# Tuning an antibody Fv against a bacterial FeoA-like protein

The target is a bacterial ferrous iron transporter FeoA-like domain-containing protein.

Target sequence: MMPLTMAKAGETVTVRKISGKDDVRQHLAELGFVVDSAVTVVSEIGGNLIVQVKDSRIALDKTMANRIMI

Starting Fv, with VH and VL each numbered sequentially: VH: QVQLVQSGAEVKKPGSSVKVSCKASGGKLRYHGVSWVRQAPGQGLEYLGWIQVFFEDAKYNEKFKGRVTITADKSTSTAYMELSSLRSEDTAVYYCARQDISEDGLDIKLYWGQGTMVTVSS VL: DVVMTQSPLSLPVTLGQPASISCRSSQSLVDSNGNTILYWFQQRPGQSPRRLIYKVSNRDSGVPDRFSGSGSGTDFTLKISRVEAEDVGVYYCMQMVDTISTFGQGTKLEIK

All structures and binding changes here are computational predictions, not experimental observations.

## The VH loops and their VL neighbours

The first design combines D to T at VH position 57 with T to E at VL position 99, and is predicted to bind more tightly. VH D57 sits near target D61, whereas threonine brushes it without a competing negative charge. VL position 99 stays peripheral, near target G46. Relief of repulsion is plausible, though neither replacement is tested alone. Both enter the working design.

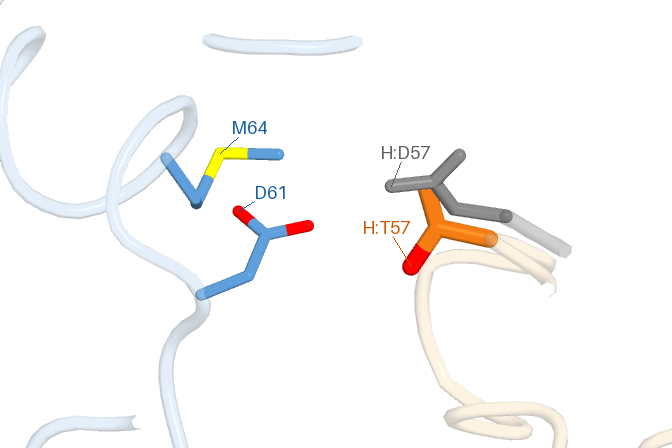
D to T at VH position 57 beside target D61 and M64, with the old side chain gray, the new one orange and the target blue. Each close-up shows one of several predicted models, with close polar atoms joined by dashes; the discussion ignores those that don't recur across predictions.

Pairing D to Y at VH position 104 with I to F at VL position 37 ranks far worse. VH D104 only grazes target V42 and R57, as VL I37 does target I45. The aromatics may not fit, but this complex cannot be modelled reliably.

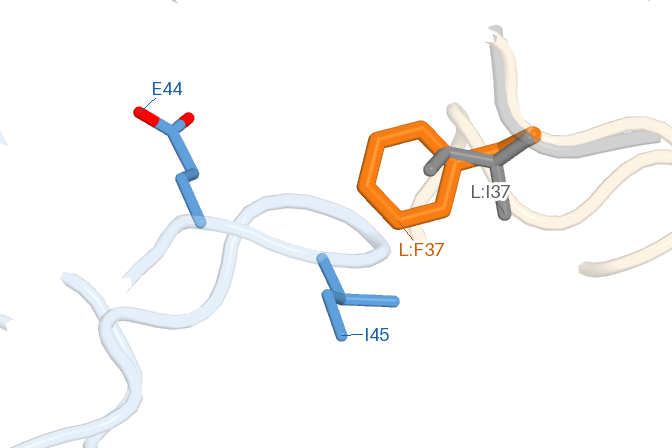
I to F at VL position 37, laid onto the earlier pose near target E44 and I45.

In VH, R to Y at position 30 with Q to I at position 52 is predicted to impair binding severely. Tyrosine gives up the salt bridge to target E30, and VH F54 also loses contact with that glutamate. Isoleucine offers only faint contacts with target N48, A59 and D61 in return.

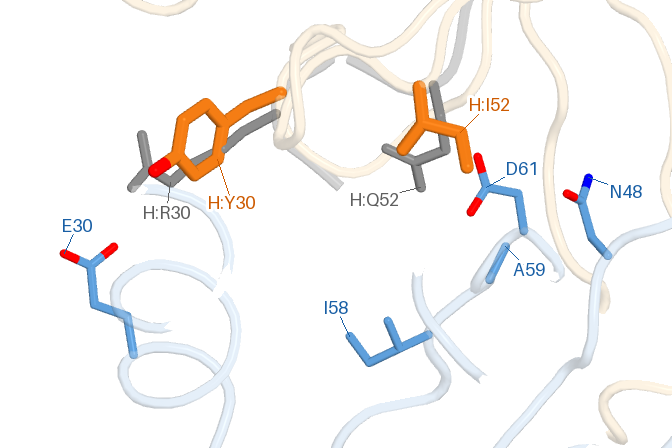
R to Y at VH position 30 and Q to I at VH position 52, with target E30, N48, A59 and D61.

R to N at VH position 30 plus I to Y at VH position 101 also ranks far worse. Asparagine cannot form the salt bridge, and tyrosine may be too bulky for the place VH I101 occupies among target I50, R57, I58 and A59. Without a dependable pose, both explanations are tentative.

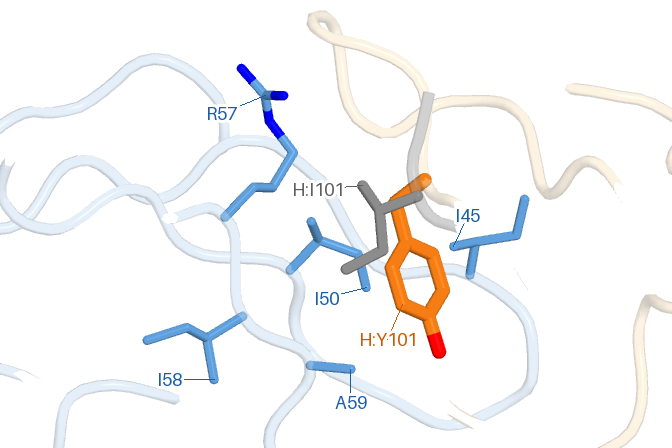
I to Y at VH position 101, with target I50, R57, I58 and A59.

With R to K at VH position 30 and F to E at VH position 55, the Fv is predicted to bind far more weakly. Lysine keeps the salt bridge, so suspicion falls on the glutamate. VH F55 nestles among target H27, L28, L31, L60 and M64, whereas glutamate abandons most of this largely hydrophobic patch and brings negative charge near target D61.

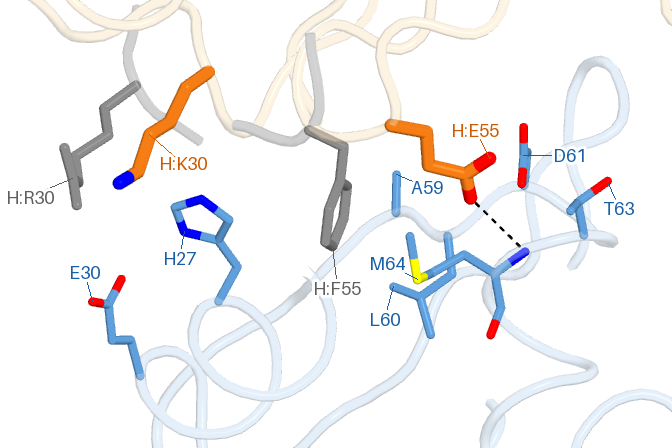
R to K at VH position 30 and F to E at VH position 55, with target H27, E30, L60, D61 and M64.

## Around target I45 and A59

On its own, I to L at VL position 37 ranks about the same and is not kept. Isoleucine skims target I45, and leucine adds only equally light touches on target E44 and G46.

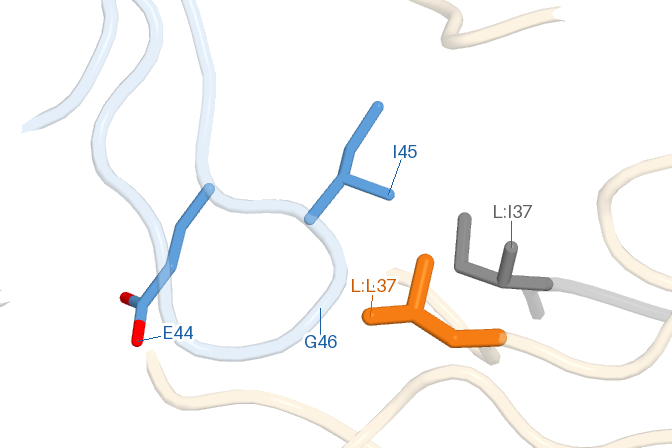
I to L at VL position 37, beside target E44, I45 and G46.

Y to N at VH position 31 with V to L at VL position 97 leaves predicted binding essentially unchanged. Asparagine loosens the contact with target L31, while VL position 97 remains marginal. A new contact between VH F55 and target I58 may compensate. Neither replacement is retained.

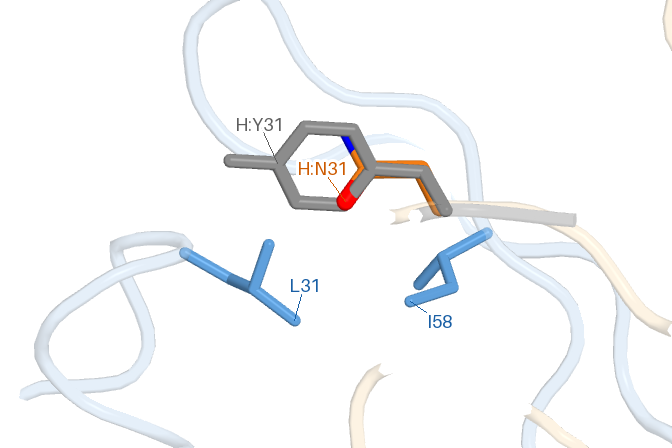
Y to N at VH position 31, near target L31 and I58.

The single replacement Q to F at VH position 52 ranks far worse. Glutamine lightly touches target I58 and A59, and the phenylalanine design has no trustworthy pose. A lightly engaged residue may still have little room for a rigid ring.

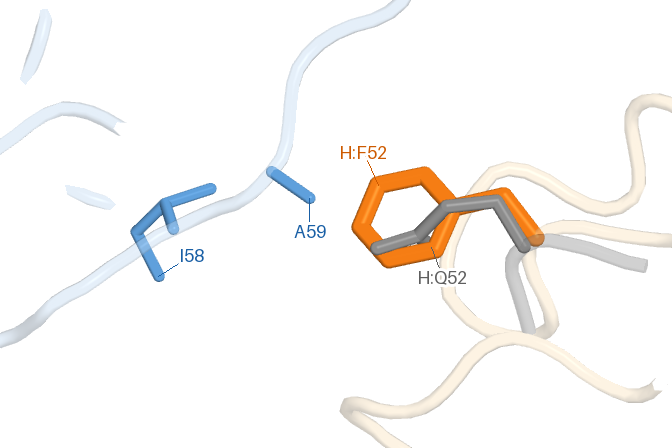
Q to F at VH position 52, near target I58 and A59.

## The target's glycine turn and nearby polar residues

D to G at VL position 98 is predicted to improve binding and joins the working design. This CDR-L3 position hardly meets the target either way. Elsewhere, VH W50 gains contact with target G47, and VH Q52 and T57 form hydrogen bonds to target N48 and D61, respectively, although some other contacts lapse. Glycine's flexibility, or the removed charge, may let the Fv settle differently.

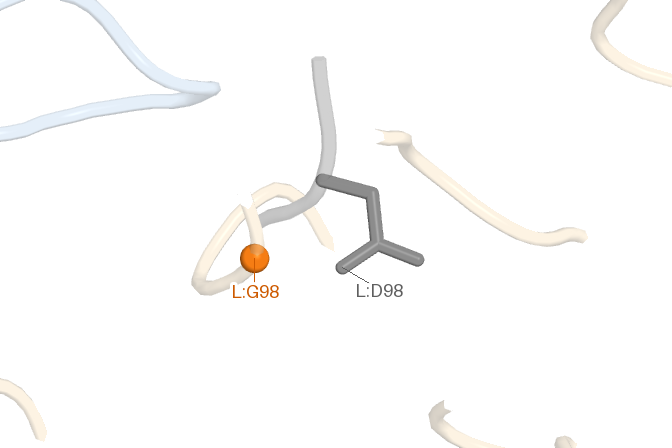
D to G at VL position 98, with no target residue close enough to draw.

In VH, K to R at position 59 with Q to L at position 99 is predicted to bind more weakly. Arginine preserves the salt bridge to target D61 but drops the hydrogen bond to target T63. Leucine cannot reproduce glutamine's hydrogen bond to target N48. Either loss could matter.

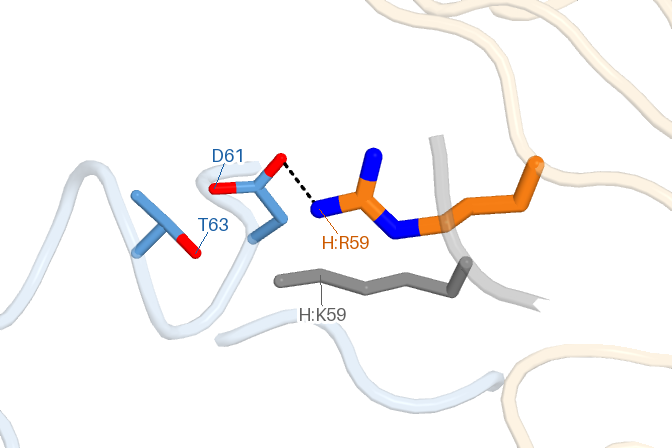
K to R at VH position 59, with target D61 and T63.

M to L at VL position 96 ranks far worse. Leucine retains the contact with target I45 and the backbone hydrogen bond to target G46, but no longer rests closely against that glycine. The recently gained VH W50, Q52 and T57 interactions disappear too. Methionine's flexible, unbranched chain may help seat the whole Fv.

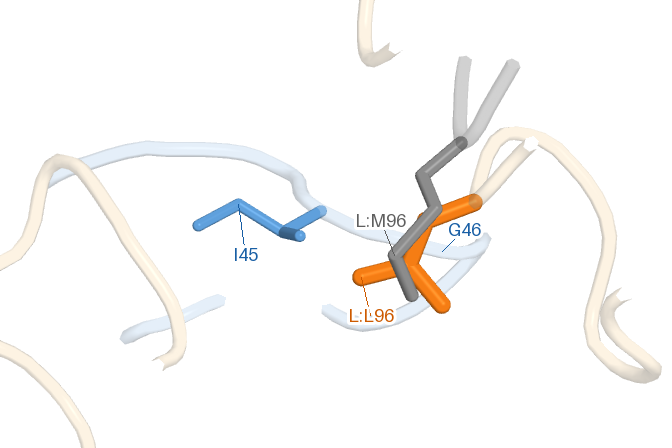
M to L at VL position 96, against target I45 and G46.

In VL, D to N at position 31 together with I to L at position 37 is predicted to bind more tightly, and both are carried forward. Where aspartate only approaches target E44, neutral asparagine hydrogen-bonds to its backbone, and leucine now sits firmly against target I45. Since leucine alone makes little difference in the earlier background, the gain may reflect asparagine or the changed context.

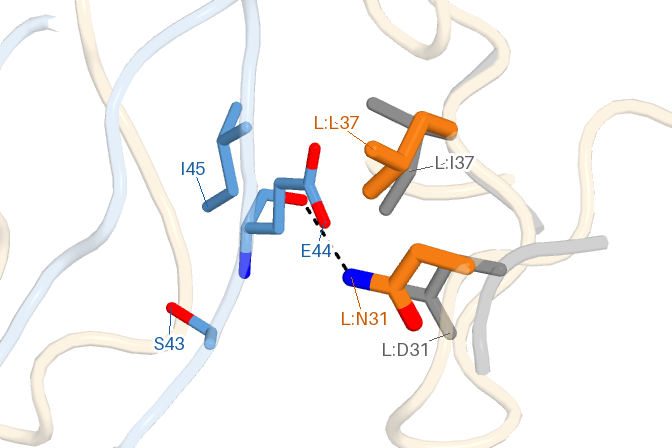
D to N at VL position 31 and I to L at VL position 37, along target S43, E44 and I45.

## The helix around target L31 and the N48 region

Y to A at VH position 31 plus Y to E at VL position 39 is predicted to impair binding. The first tyrosine leans on target L31 and the second grazes target I45, while neither new residue holds a contact. Because an earlier design tolerates losing VH Y31, charge near hydrophobic target I45 is a reasonable suspect, though alanine may contribute.

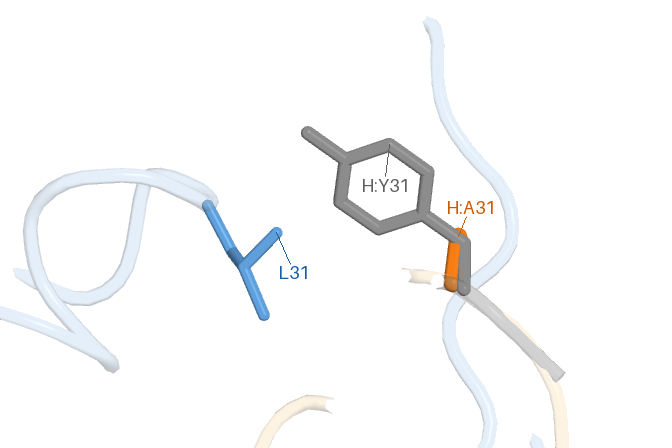
Y to A at VH position 31, beside target L31.

Combining F to H at VH position 54 with M to F at VL position 96 ranks far worse. Local contacts do not explain this: both residues keep their partners, and histidine adds a hydrogen bond to the backbone of target H27. However, VH W50 loses target G47 and VH Q52 loses its bond to target N48, as with leucine at VL position 96, suggesting altered seating.

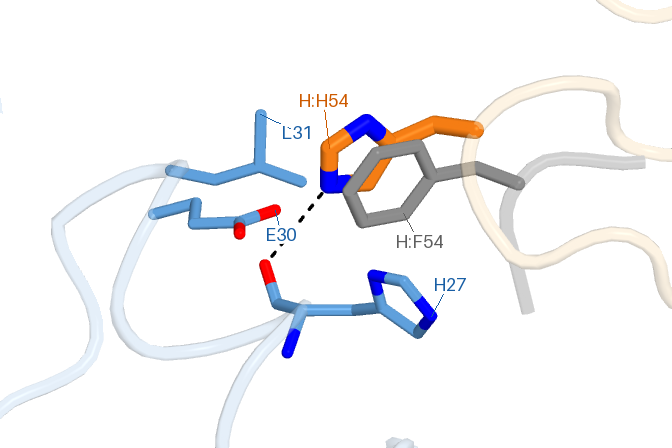
F to H at VH position 54, with target H27, E30 and L31.

A design with F to Y at VH position 55 and Q to N at VH position 99 is predicted to bind more weakly. Tyrosine trades packing against target H27 and L28 for hydrogen bonds to the backbone of target A59 and D61. Asparagine loses the bond to target N48, perhaps because it is shorter.

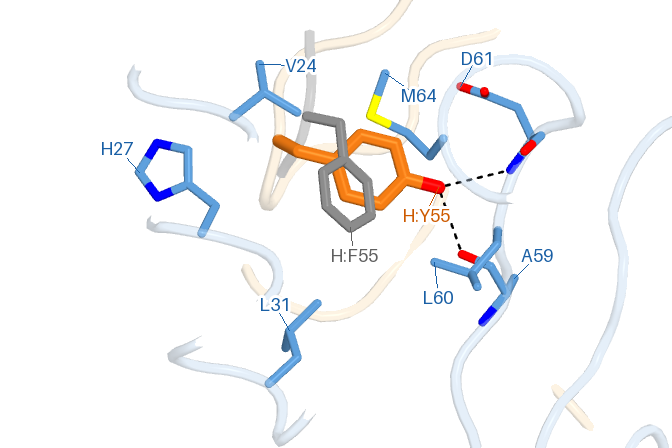
F to Y at VH position 55, among target H27, L31, A59, L60, D61 and M64.

Q to M at both VH positions 52 and 99 ranks worse. Each glutamine hydrogen-bonds to target N48, which the methionines merely brush. Similar size apparently cannot substitute for an amide, although the individual contributions are unresolved.

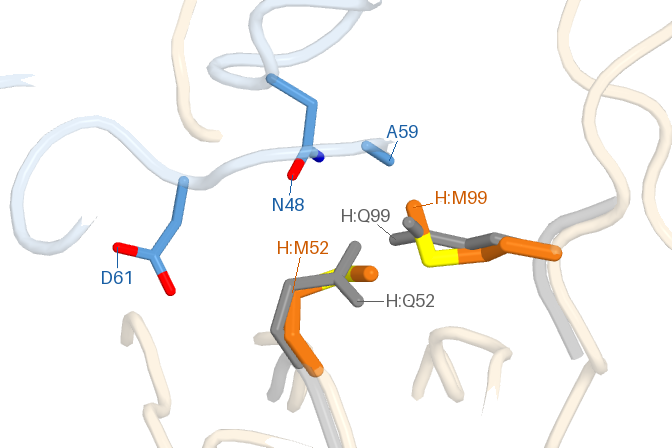
Q to M at VH positions 52 and 99, near target N48, A59 and D61.

## The whole interface

The best design carries D to T at VH position 57 and, in VL, D to N at position 31, I to L at position 37, D to G at position 98 and T to E at position 99. It ranks far better than the start, and its interface is confidently predicted.

Final Fv: VH: QVQLVQSGAEVKKPGSSVKVSCKASGGKLRYHGVSWVRQAPGQGLEYLGWIQVFFETAKYNEKFKGRVTITADKSTSTAYMELSSLRSEDTAVYYCARQDISEDGLDIKLYWGQGTMVTVSS VL: DVVMTQSPLSLPVTLGQPASISCRSSQSLVNSNGNTLLYWFQQRPGQSPRRLIYKVSNRDSGVPDRFSGSGSGTDFTLKISRVEAEDVGVYYCMQMVGEISTFGQGTKLEIK

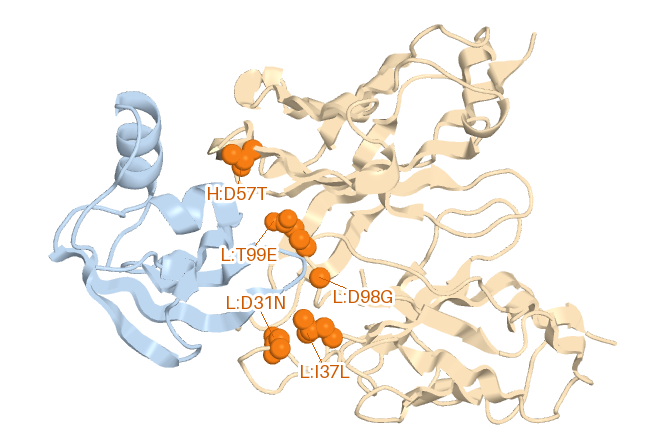
The final complex, with the target pale blue, the binder pale orange and side chains that differ from the start as orange spheres.

The predictions favor hydrophobic side chains on the target's nonpolar surfaces: VH F54 and F55 around target L31, VH I101 against target I50 and A59, and VH I108 with VL L37 and M96 around target I45. Near the target's glycine turn, single replacements support methionine at VL position 96 and glycine at VL position 98.

At polar sites, the favored designs use glutamines at VH positions 52 and 99 for target N48, VH T57 and K59 for target D61 and T63, and VL N31 for the backbone of target E44. These preferences rest mostly on paired replacements. The predictions argue against acidic side chains beside target D61 or E44, against giving up the amides facing target N48, and against an aromatic ring at VH position 52 or, less certainly, 101.